How does a small protein grip a surface where greasy side chains lie among histidines and charged groups? It has to cover the nonpolar parts without stranding polar atoms away from water. That is the problem posed by this largely helical site on a thioesterase domain-containing protein from Neisseriaceae.

The target: MTEPVNLVVYEALKNHYVHLPHCKILNLQFEHTIHRSPTLSVGWREDLMGNSSNQVIHGGVITTLVDVASATAVAAHLPEFETLATLDMRIDYLHAATPKQRIYATSDCYRLSGQVAFVHTTCYHDNQIDHPIALGMATFMRTPIPAHLKAYIHKELAL

The starting design, a 69-residue minibinder: SRRRKASILLPATDDEIDYYLESLRNNPSVSSVSDDEFSYSKDGRYLYRVRPIEDDGQKYILILVEEED

This is the structural model for those sequences.
């Protein structure tokens, strides 16, 4: 079975994401993880369709969902925590998102090499992953925790 | 102890740190260890300790995780 490689790290990252401002503003939801592929979602809200806040809703909603879902997919493959930085993200918008419908994103980390992780993401409504509204491709730079910070952290955990 | 432990080190801006810490301060289920350090238990399974740190000009949110007995 293909559960996350390190469940403690994975669960901790999921718990952290709900505290990030942009994730709280959008109320991103973690749906499930199947074979190390997480599915996240964002619900429709009328206030996200407002005036000046619209900059986050349409232009940024899919971008934020893909970014967080992609990072979560990488985390599912990590034996220990590593800092992730987005190197590249490309989103192909296939169809306008349907108003009043929840948007789902399922991400697959399909290559984890040296210093880079590769992820693709499918965005869709309901259970219609075969009829995507957007497709995302992301790459992340992987950086291990620096050795001196590991030593500090080791002392903090009384190891 | 046989308890599993992990650490999460997340790069963060000052605004992200301020928001995160204020969110923890306002949560009645979270204990304040100090002005900038907090702890909480999730589902009786994981104990989290959270604090900001800075290294070489880069700020982080450090999350220490320990499996509970």
């Amino acid at each position: 079975m293909t559960e996350p490689v390190n469940l403690v790290v994975y669960e901790a990252l999921k718990n952290h994401y709900v505290h990030l401002p942009h994730c709280k503003i959008l109320n991103l939801q973690f749906e499930h993880t199947i074979h190390r592929s997480p599915t996240l979602s964002v619900g429709w809200r009328e206030d996200l369709m407002g005036n000046s806040s619209n900059q986050v809703i349409h232009g940024g909603v899919i971008t934020t969902l893909v970014d967080v879902a992609s990072a979560t997919a990488v985390a599912a493959h990590l034996p220990e925590f590593e800092t992730l930085a987005t190197l590249d993200m490309r989103i192909d918008y296939l169809h306008a998102a349907t108003p009043k419908q929840r948007i789902y994103a399922t991400s697959d980390c399909y290559r984890l090499s040296g210093q880079v992780a590769f992820v693709h993401t499918t965005c869709y409504h309901d259970n219609q992953i075969d009829h995507p509204i957007a497709l995302g491709m992301a790459t992340f730079m992987r950086t291990p925790i620096p050795a001196h910070l590991k030593a500090y952290i080791h002392k903090e955990l009384a190891l | 102890s046989r308890r599993r432990k992990a650490s999460i080190l997340l790069p963060a801006t000052d605004d992200e740190i301020d928001y995160y810490l204020e969110s923890l301060r306002n949560n009645p289920s979270v204990s304040s260890v100090s002005d900038d350090e907090f702890s909480y238990s999730k589902d009786g399974r994981y104990l989290y300790r959270v604090r900001p740190i800075e290294d070489d000009g880069q700020k982080y949110i450090l999350i220490l995780v320990e499996e509970e007995d």

Every structure here is computed, and every verdict on binding comes from a prediction, with nothing measured. Each variant is made from the incumbent, the best design so far, and compared with it.

Take A6D, L9D and Y19A together. The binder's Ala6 rests on the target's Val8, its Leu9 on Phe81 and Ile145, and its Tyr19 on Pro21. Is this variant predicted to bind more strongly? No, far more weakly, and it has no reliable pose. Putting carboxylates against nonpolar surface is probably costly, though the blame cannot be divided.

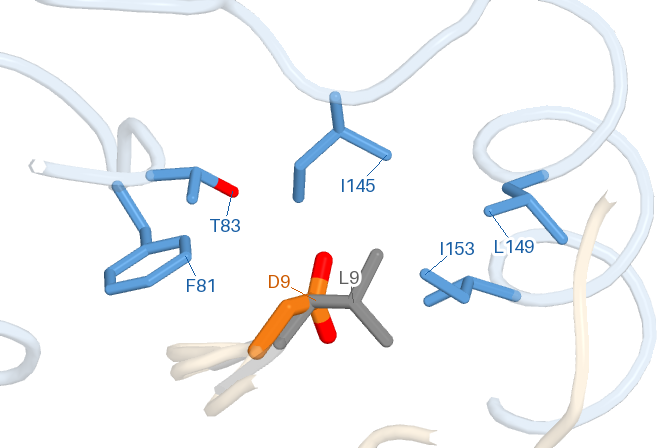
L9D overlaid on the incumbent's pose, with the old side chain gray, the new one orange, and target residues including Phe81 and Ile145 blue. Dashes in these pictures mark polar contacts in a single prediction; some don't hold up in repeat predictions, and the text doesn't count them.

Tyr20, in the binder's first helix, hydrogen-bonds to the target's His16 and lies against His19. Would Y20L be expected to beat the incumbent? Probably not; it falls far short. No convincing complex emerges. Leucine offers neither a hydroxyl nor a flat ring, and the histidines may need both.

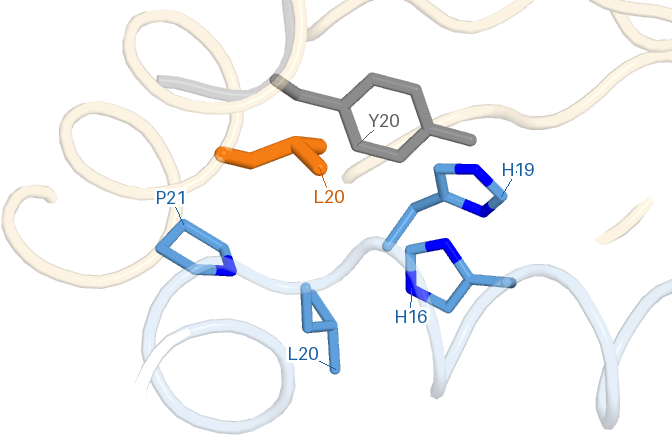
Y20L beside the target's His16 and His19.

Tyr48, on the binder's fourth strand, covers the target's Ala12 and Asn15. Should Y48L count as a predicted downgrade? Yes, a plain one. The placement becomes uncertain, perhaps because a branched side chain covers this stretch of helix less well than a broad ring.

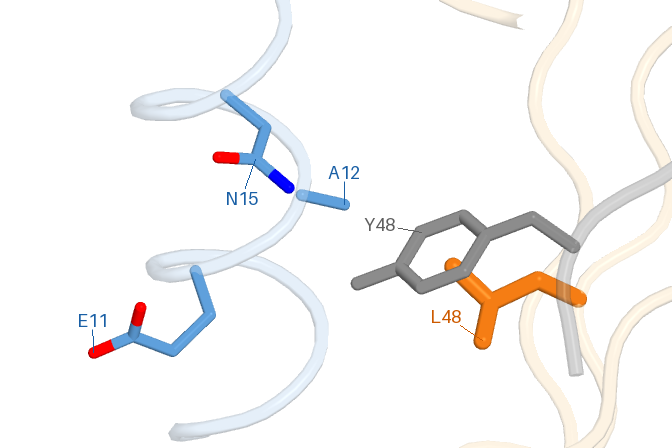
Y48L near the target's Ala12 and Asn15.

The binder's Leu24 only grazes the target's His19, while its Leu64 leans on Leu157. Do L24S and L64I give a stronger modelled binder? No, a much weaker one, with no settled pose. Serine might weaken the binder's own packing, or isoleucine's branch might fit badly.

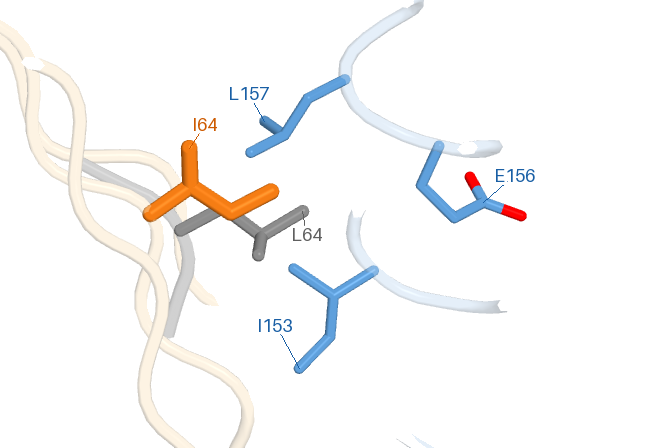
L64I near the target's Glu156 and Leu157.

Next come Y40F, Y46D and D55Y. The binder's Tyr40 hydrogen-bonds to the target's Asn15, its Tyr46 touches Val8, and its Asp55 hydrogen-bonds to His148 beside Leu149. If built, would this variant win? The prediction puts it far behind, without a trustworthy pose. Lost hydrogen bonding and a charge beside valine are both plausible causes.

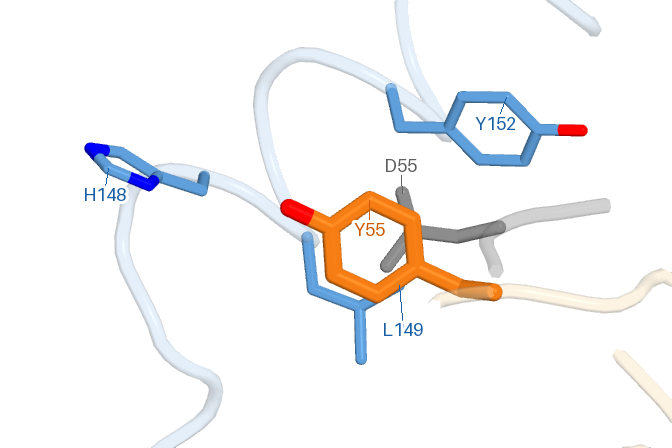
D55Y beside the target's His148, Leu149 and Tyr152.

Now combine K5R, Y48L and R49A. The binder's Lys5 and Arg49 hydrogen-bond to the target's backbone at Leu157 and Glu156 respectively, and its Tyr48 covers Ala12 and Asn15. Is this a step down in predicted binding? Yes, a large one, leaving the pose unresolved. Y48L alone costs less, so the other substitutions probably add to the damage.

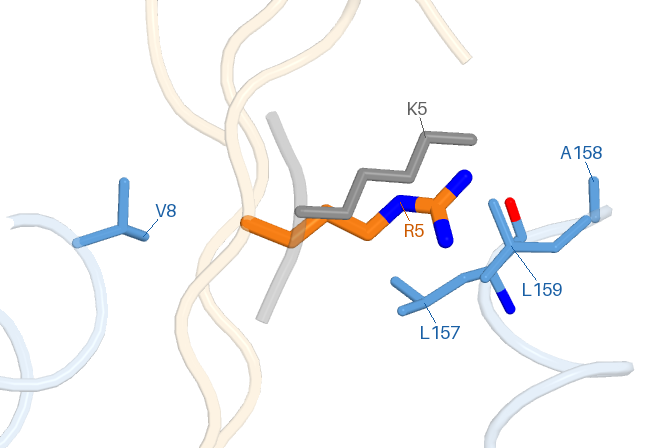
K5R overlaid on the incumbent's pose, near the target's Leu157 and Leu159.

Besides making its hydrogen bond, the binder's Lys5 lies along the target's Leu157 and Leu159. Does K5L alone strengthen computed binding? No, it weakens it greatly, and no dependable pose results. Lysine's flexible carbon stem and polar tip seem to suit this chain end in a way that a purely greasy side chain cannot.

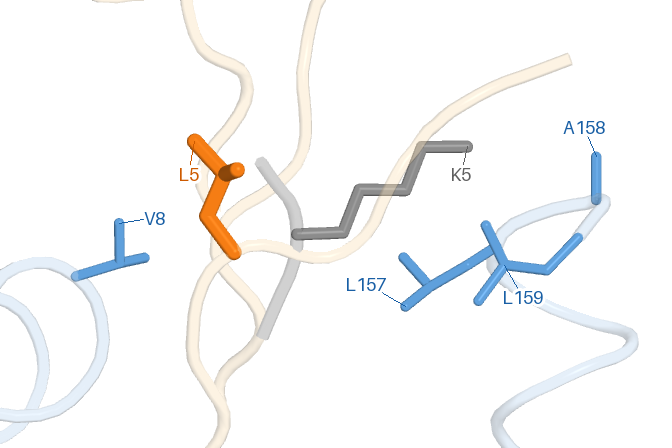
K5L overlaid on the incumbent's pose, near the target's Leu157 and Leu159.

Glu66, on the binder's fifth strand, has no lasting contact with the target. Would E66L be expected to come out ahead? Probably not; it trails badly and has no credible pose. The interface contacts do not explain this.

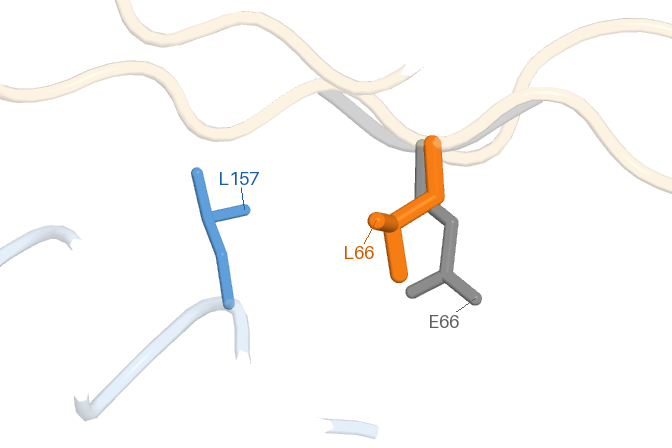
E66L with the target's Leu157.

Consider L9F, S23E and Y40Q. The binder's Leu9 meets the target's Phe81 and Ile145, while its Ser23 and Tyr40 hydrogen-bond to Lys24 and Asn15 respectively. Is the variant a predicted downgrade? Yes, plainly, and its pose is uncertain. Glutamate could suit the lysine, but any benefit may be hidden by a poorer fit elsewhere.

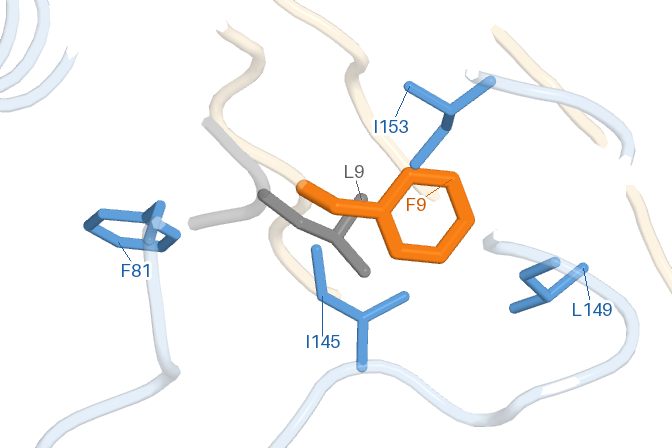
L9F near the target's Phe81 and Ile145.

What about S7V, D55S and L62Y? The binder's Ser7 and Leu62 both touch the target's Ile153, and its Asp55 bonds to His148. Is the modelled binding stronger? No, far weaker, with no well-defined complex. Crowding around Ile153 and loss of the carboxylate are both possible reasons.

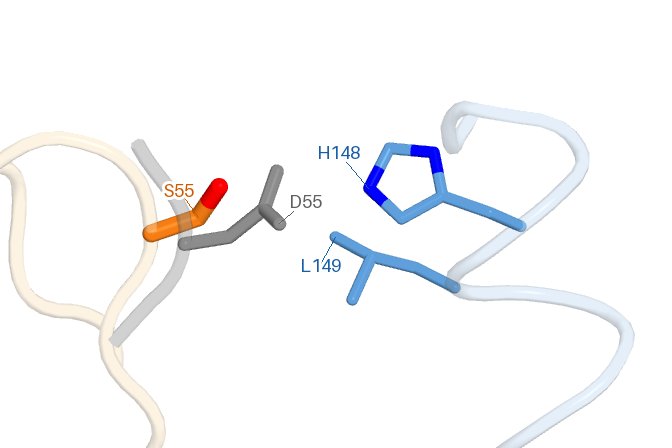
D55S overlaid on the incumbent's pose, beside the target's His148 and Leu149.

Now take S7A, Y19W and S23D. The binder's Ser7 touches the target's Ile153, its Tyr19 rests on Pro21, and its Ser23 hydrogen-bonds to Lys24. Would this variant be expected to beat the incumbent? Most likely, yes, by a clear margin, and all three substitutions carry forward. Ala7 and Trp19 keep the old partners, while Asp23 forms a salt bridge with the target's Lys24. Pairing those charges may help, as may removing a hydroxyl beside isoleucine, but no substitution is isolated.

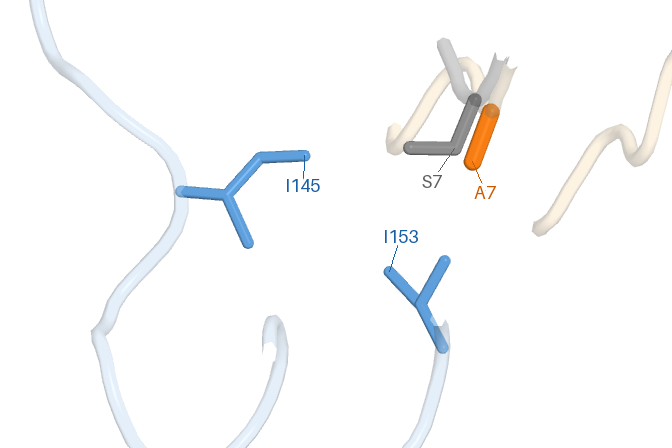
S7A near the target's Ile145 and Ile153.

In this incumbent, Ala6 contacts the target's Val8, and Leu9 contacts its Ile145 and Leu149. Should A6K with L9N be considered a predicted downgrade? Yes, a severe one. No reliable pose remains, probably because polar groups are being pushed onto nonpolar surface.

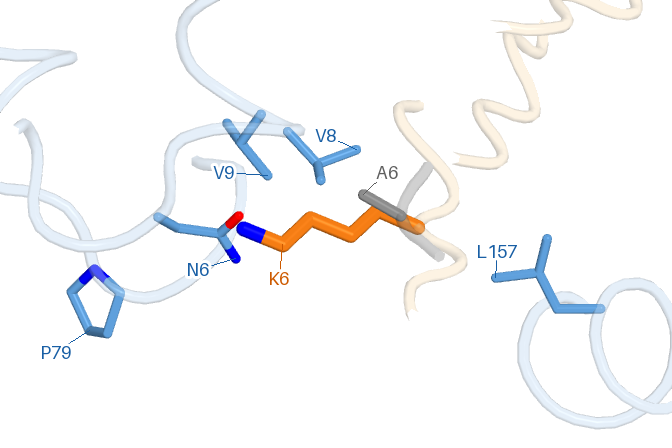
A6K overlaid on the incumbent's pose, near the target's Val8 and Val9.

Consider Y48H, D55V and Y60F. The binder's Tyr48 covers the target's Ala12 and Asn15, its Asp55 bonds to His148, and its Tyr60 touches Leu149. Is this a stronger binder in the prediction? No, it is plainly weaker. His48 hardly reaches the old partners, Val55 trades the hydrogen bond for packing on the target's Leu149 and Tyr152, and Phe60 stays on Leu149. The binder's Lys42 also loses its bond to Asn15. The added nonpolar contact apparently fails to repay these losses.

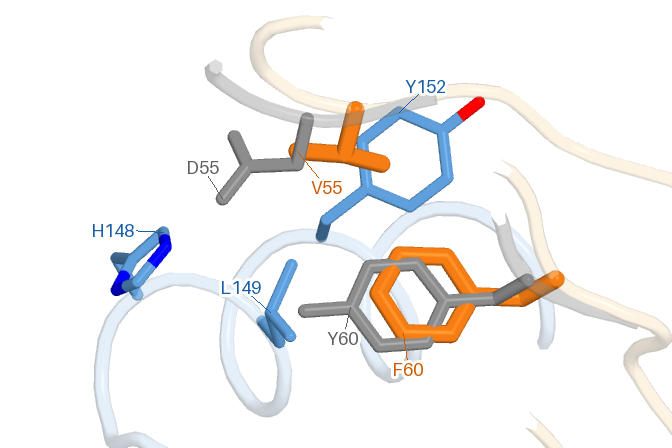
D55V and Y60F beside the target's His148, Leu149 and Tyr152.

The binder's Ala6 still sits against the target's Val8. Would A6L alone be expected to do better? Probably not; it falls far short, with no secure pose. Leucine is as nonpolar as this neighborhood could ask, so size is the likely trouble, and may also matter for the earlier aspartate and lysine.

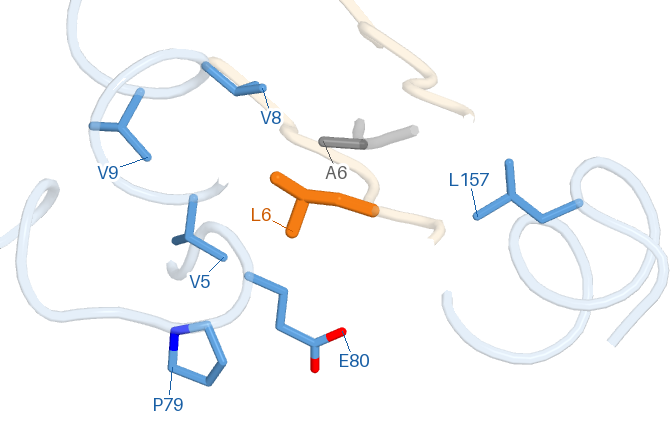
A6L near the target's Val8, Val9 and Leu157.

The binder's Arg3, in a loop, makes no steady target contact, and its Trp19 rests on the target's Pro21. Is R3P with W19Y a predicted step backward? No, a clear upgrade, and both are kept. Pro3 meets the target's Asn6, and the restored Tyr19 stays on Pro21. The binder's Ala6 gains Val9 and its Leu9 trades Leu149 for Phe81, while its Arg4 and Tyr46 leave Val8. Proline may steady the loop, though its share is unknown. Tryptophan at 19 is evidently dispensable.

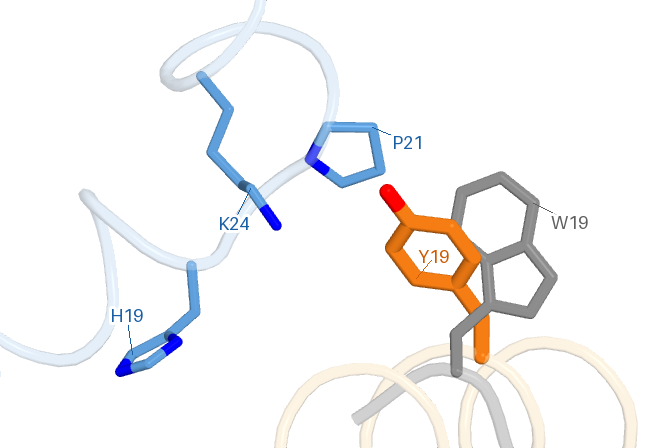
W19Y beside the target's His19, Pro21 and Lys24.

Val65, on the binder's fifth strand, presses on the target's Val8 and Ala12. Is V65A computed to bind more strongly? Yes, clearly, and it becomes the incumbent. Ala65 only brushes those residues and Leu157, but the binder's Ile8 gains the target's Val9, its Tyr46 regains Val8, and its Tyr19 hydrogen-bonds to Lys24. Removing bulk may let the neighbors settle closer.

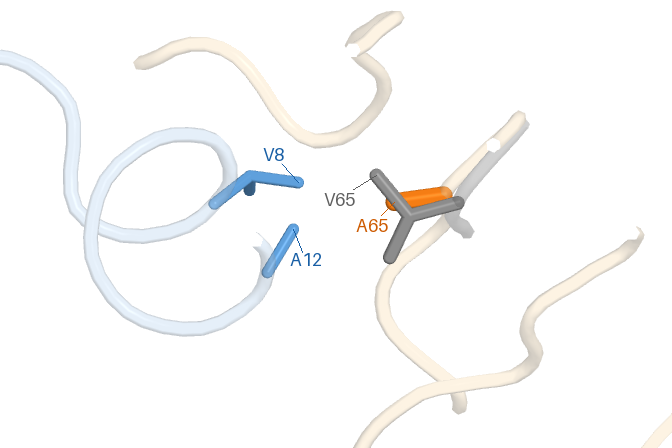
V65A beside the target's Val8 and Ala12.

Leu10, on the binder's first strand, touches the target's His16 and Phe81. If built, would L10W beat the incumbent? Most likely, yes; the predicted gain is clear and the substitution stays. Trp10 keeps both partners and reaches the target's Tyr17 and Leu20. The binder's Tyr20 also gains Leu20 and its Leu9 regains Leu149, although Ile8 leaves Val9 and Leu9 loses a backbone hydrogen bond to Thr83. The broad indole probably fills an aromatic hollow that leucine leaves partly empty.

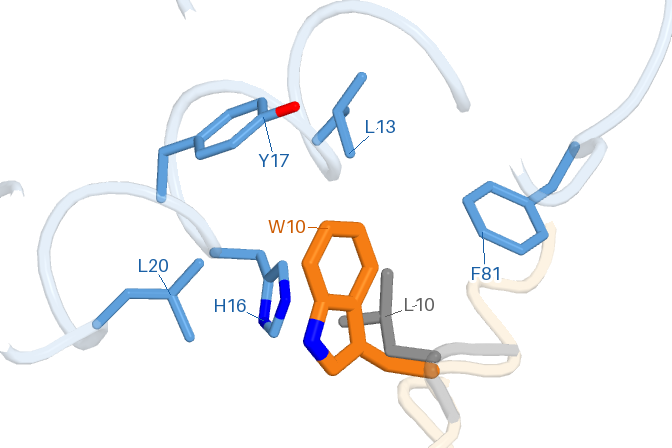
L10W among the target's His16, Tyr17, Leu20 and Phe81.

The binder's Pro3 touches the target's Asn6, and its Ala6 touches Val8 and Val9. Should P3H with A6M count as a predicted downgrade? Yes, a large one. His3 has no stable contact, while Met6 keeps both valines and adds Asn6. The binder's Arg4 and Leu24 pick up the target's Val8 and His19, but its Leu9 loses Phe81. Methionine may wedge the strand away, echoing A6L, though losing proline could also contribute.

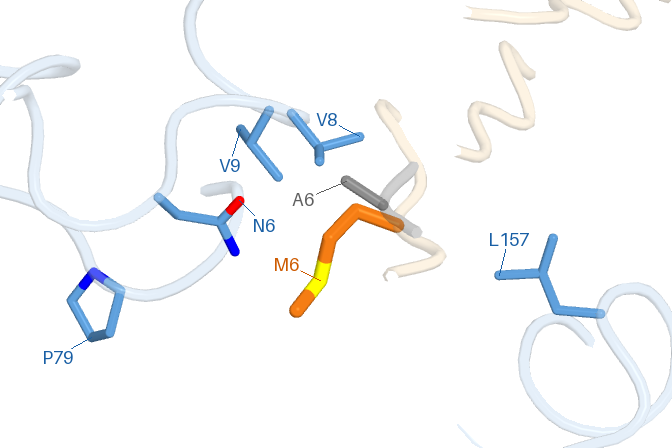
A6M near the target's Asn6, Val8 and Val9.

Ile53, on the binder's fourth strand, just skims the target's Tyr152. Is I53W predicted to be a stronger binder? No, it is plainly weaker. Trp53 does pack against the target's Leu149 and Tyr152, but the binder's Leu9 loses Phe81, its Asp55 packs less against His148, and its Leu64 leaves Glu156. The large ring seems to win local contact by disturbing the wider fit.

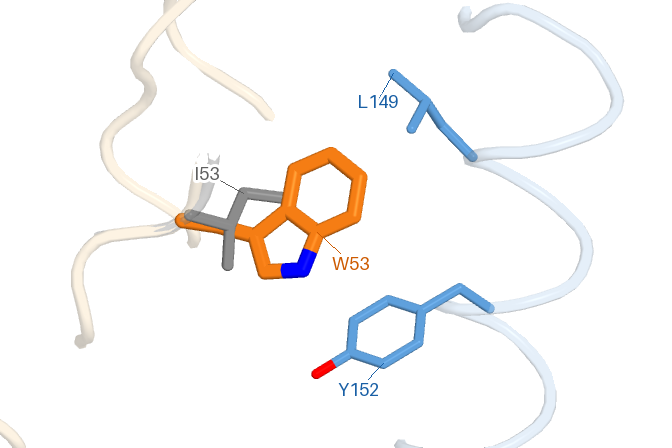
I53W beside the target's Leu149 and Tyr152.

The best design overall is therefore the L10W variant, which carries R3P, S7A, L10W, S23D and V65A. Its predicted binding is far better than the starting design's, and its interface is modelled with confidence.

Its sequence: SRPRKAAILWPATDDEIDYYLEDLRNNPSVSSVSDDEFSYSKDGRYLYRVRPIEDDGQKYILILAEEED

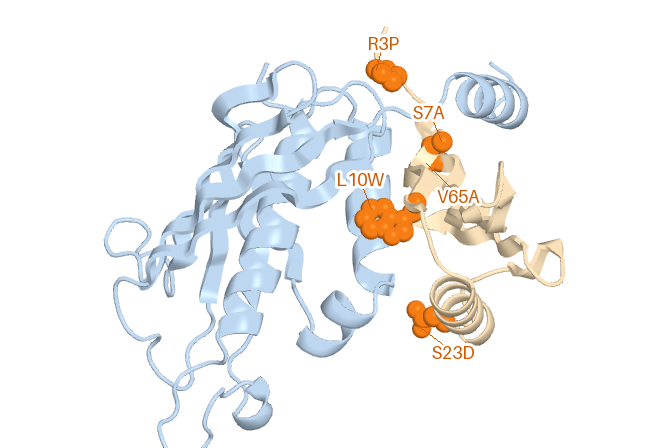
The final complex, with the target pale blue, the binder pale orange, and side chains that differ from the start as orange spheres.

So what does this target want? The predictions favor a nonpolar first strand with carefully matched sizes. Binder position 10 takes tryptophan among the target's His16, Tyr17, Leu20 and Phe81, with Ile8 and Leu9 alongside on Phe81. Positions 6 and 65, facing the target's Val8, do best with alanine.

Around that center, the predictions favor the binder's Tyr20 at the target's His16, its Tyr48 over Ala12 and Asn15, and its Lys5 at Leu157. With weaker evidence, since they change only in company, they also favor Pro3, Ala7, Asp23 opposite the target's Lys24, Tyr40 at Asn15, Asp55 at His148 and Leu64 on Leu157.

They count against bulk at binder positions 6 and 53, probably against polar groups at 9, and against leucine in place of Lys5, Tyr20, Tyr48 or even Glu66. A larger side chain appears to pay only where the target has room for it.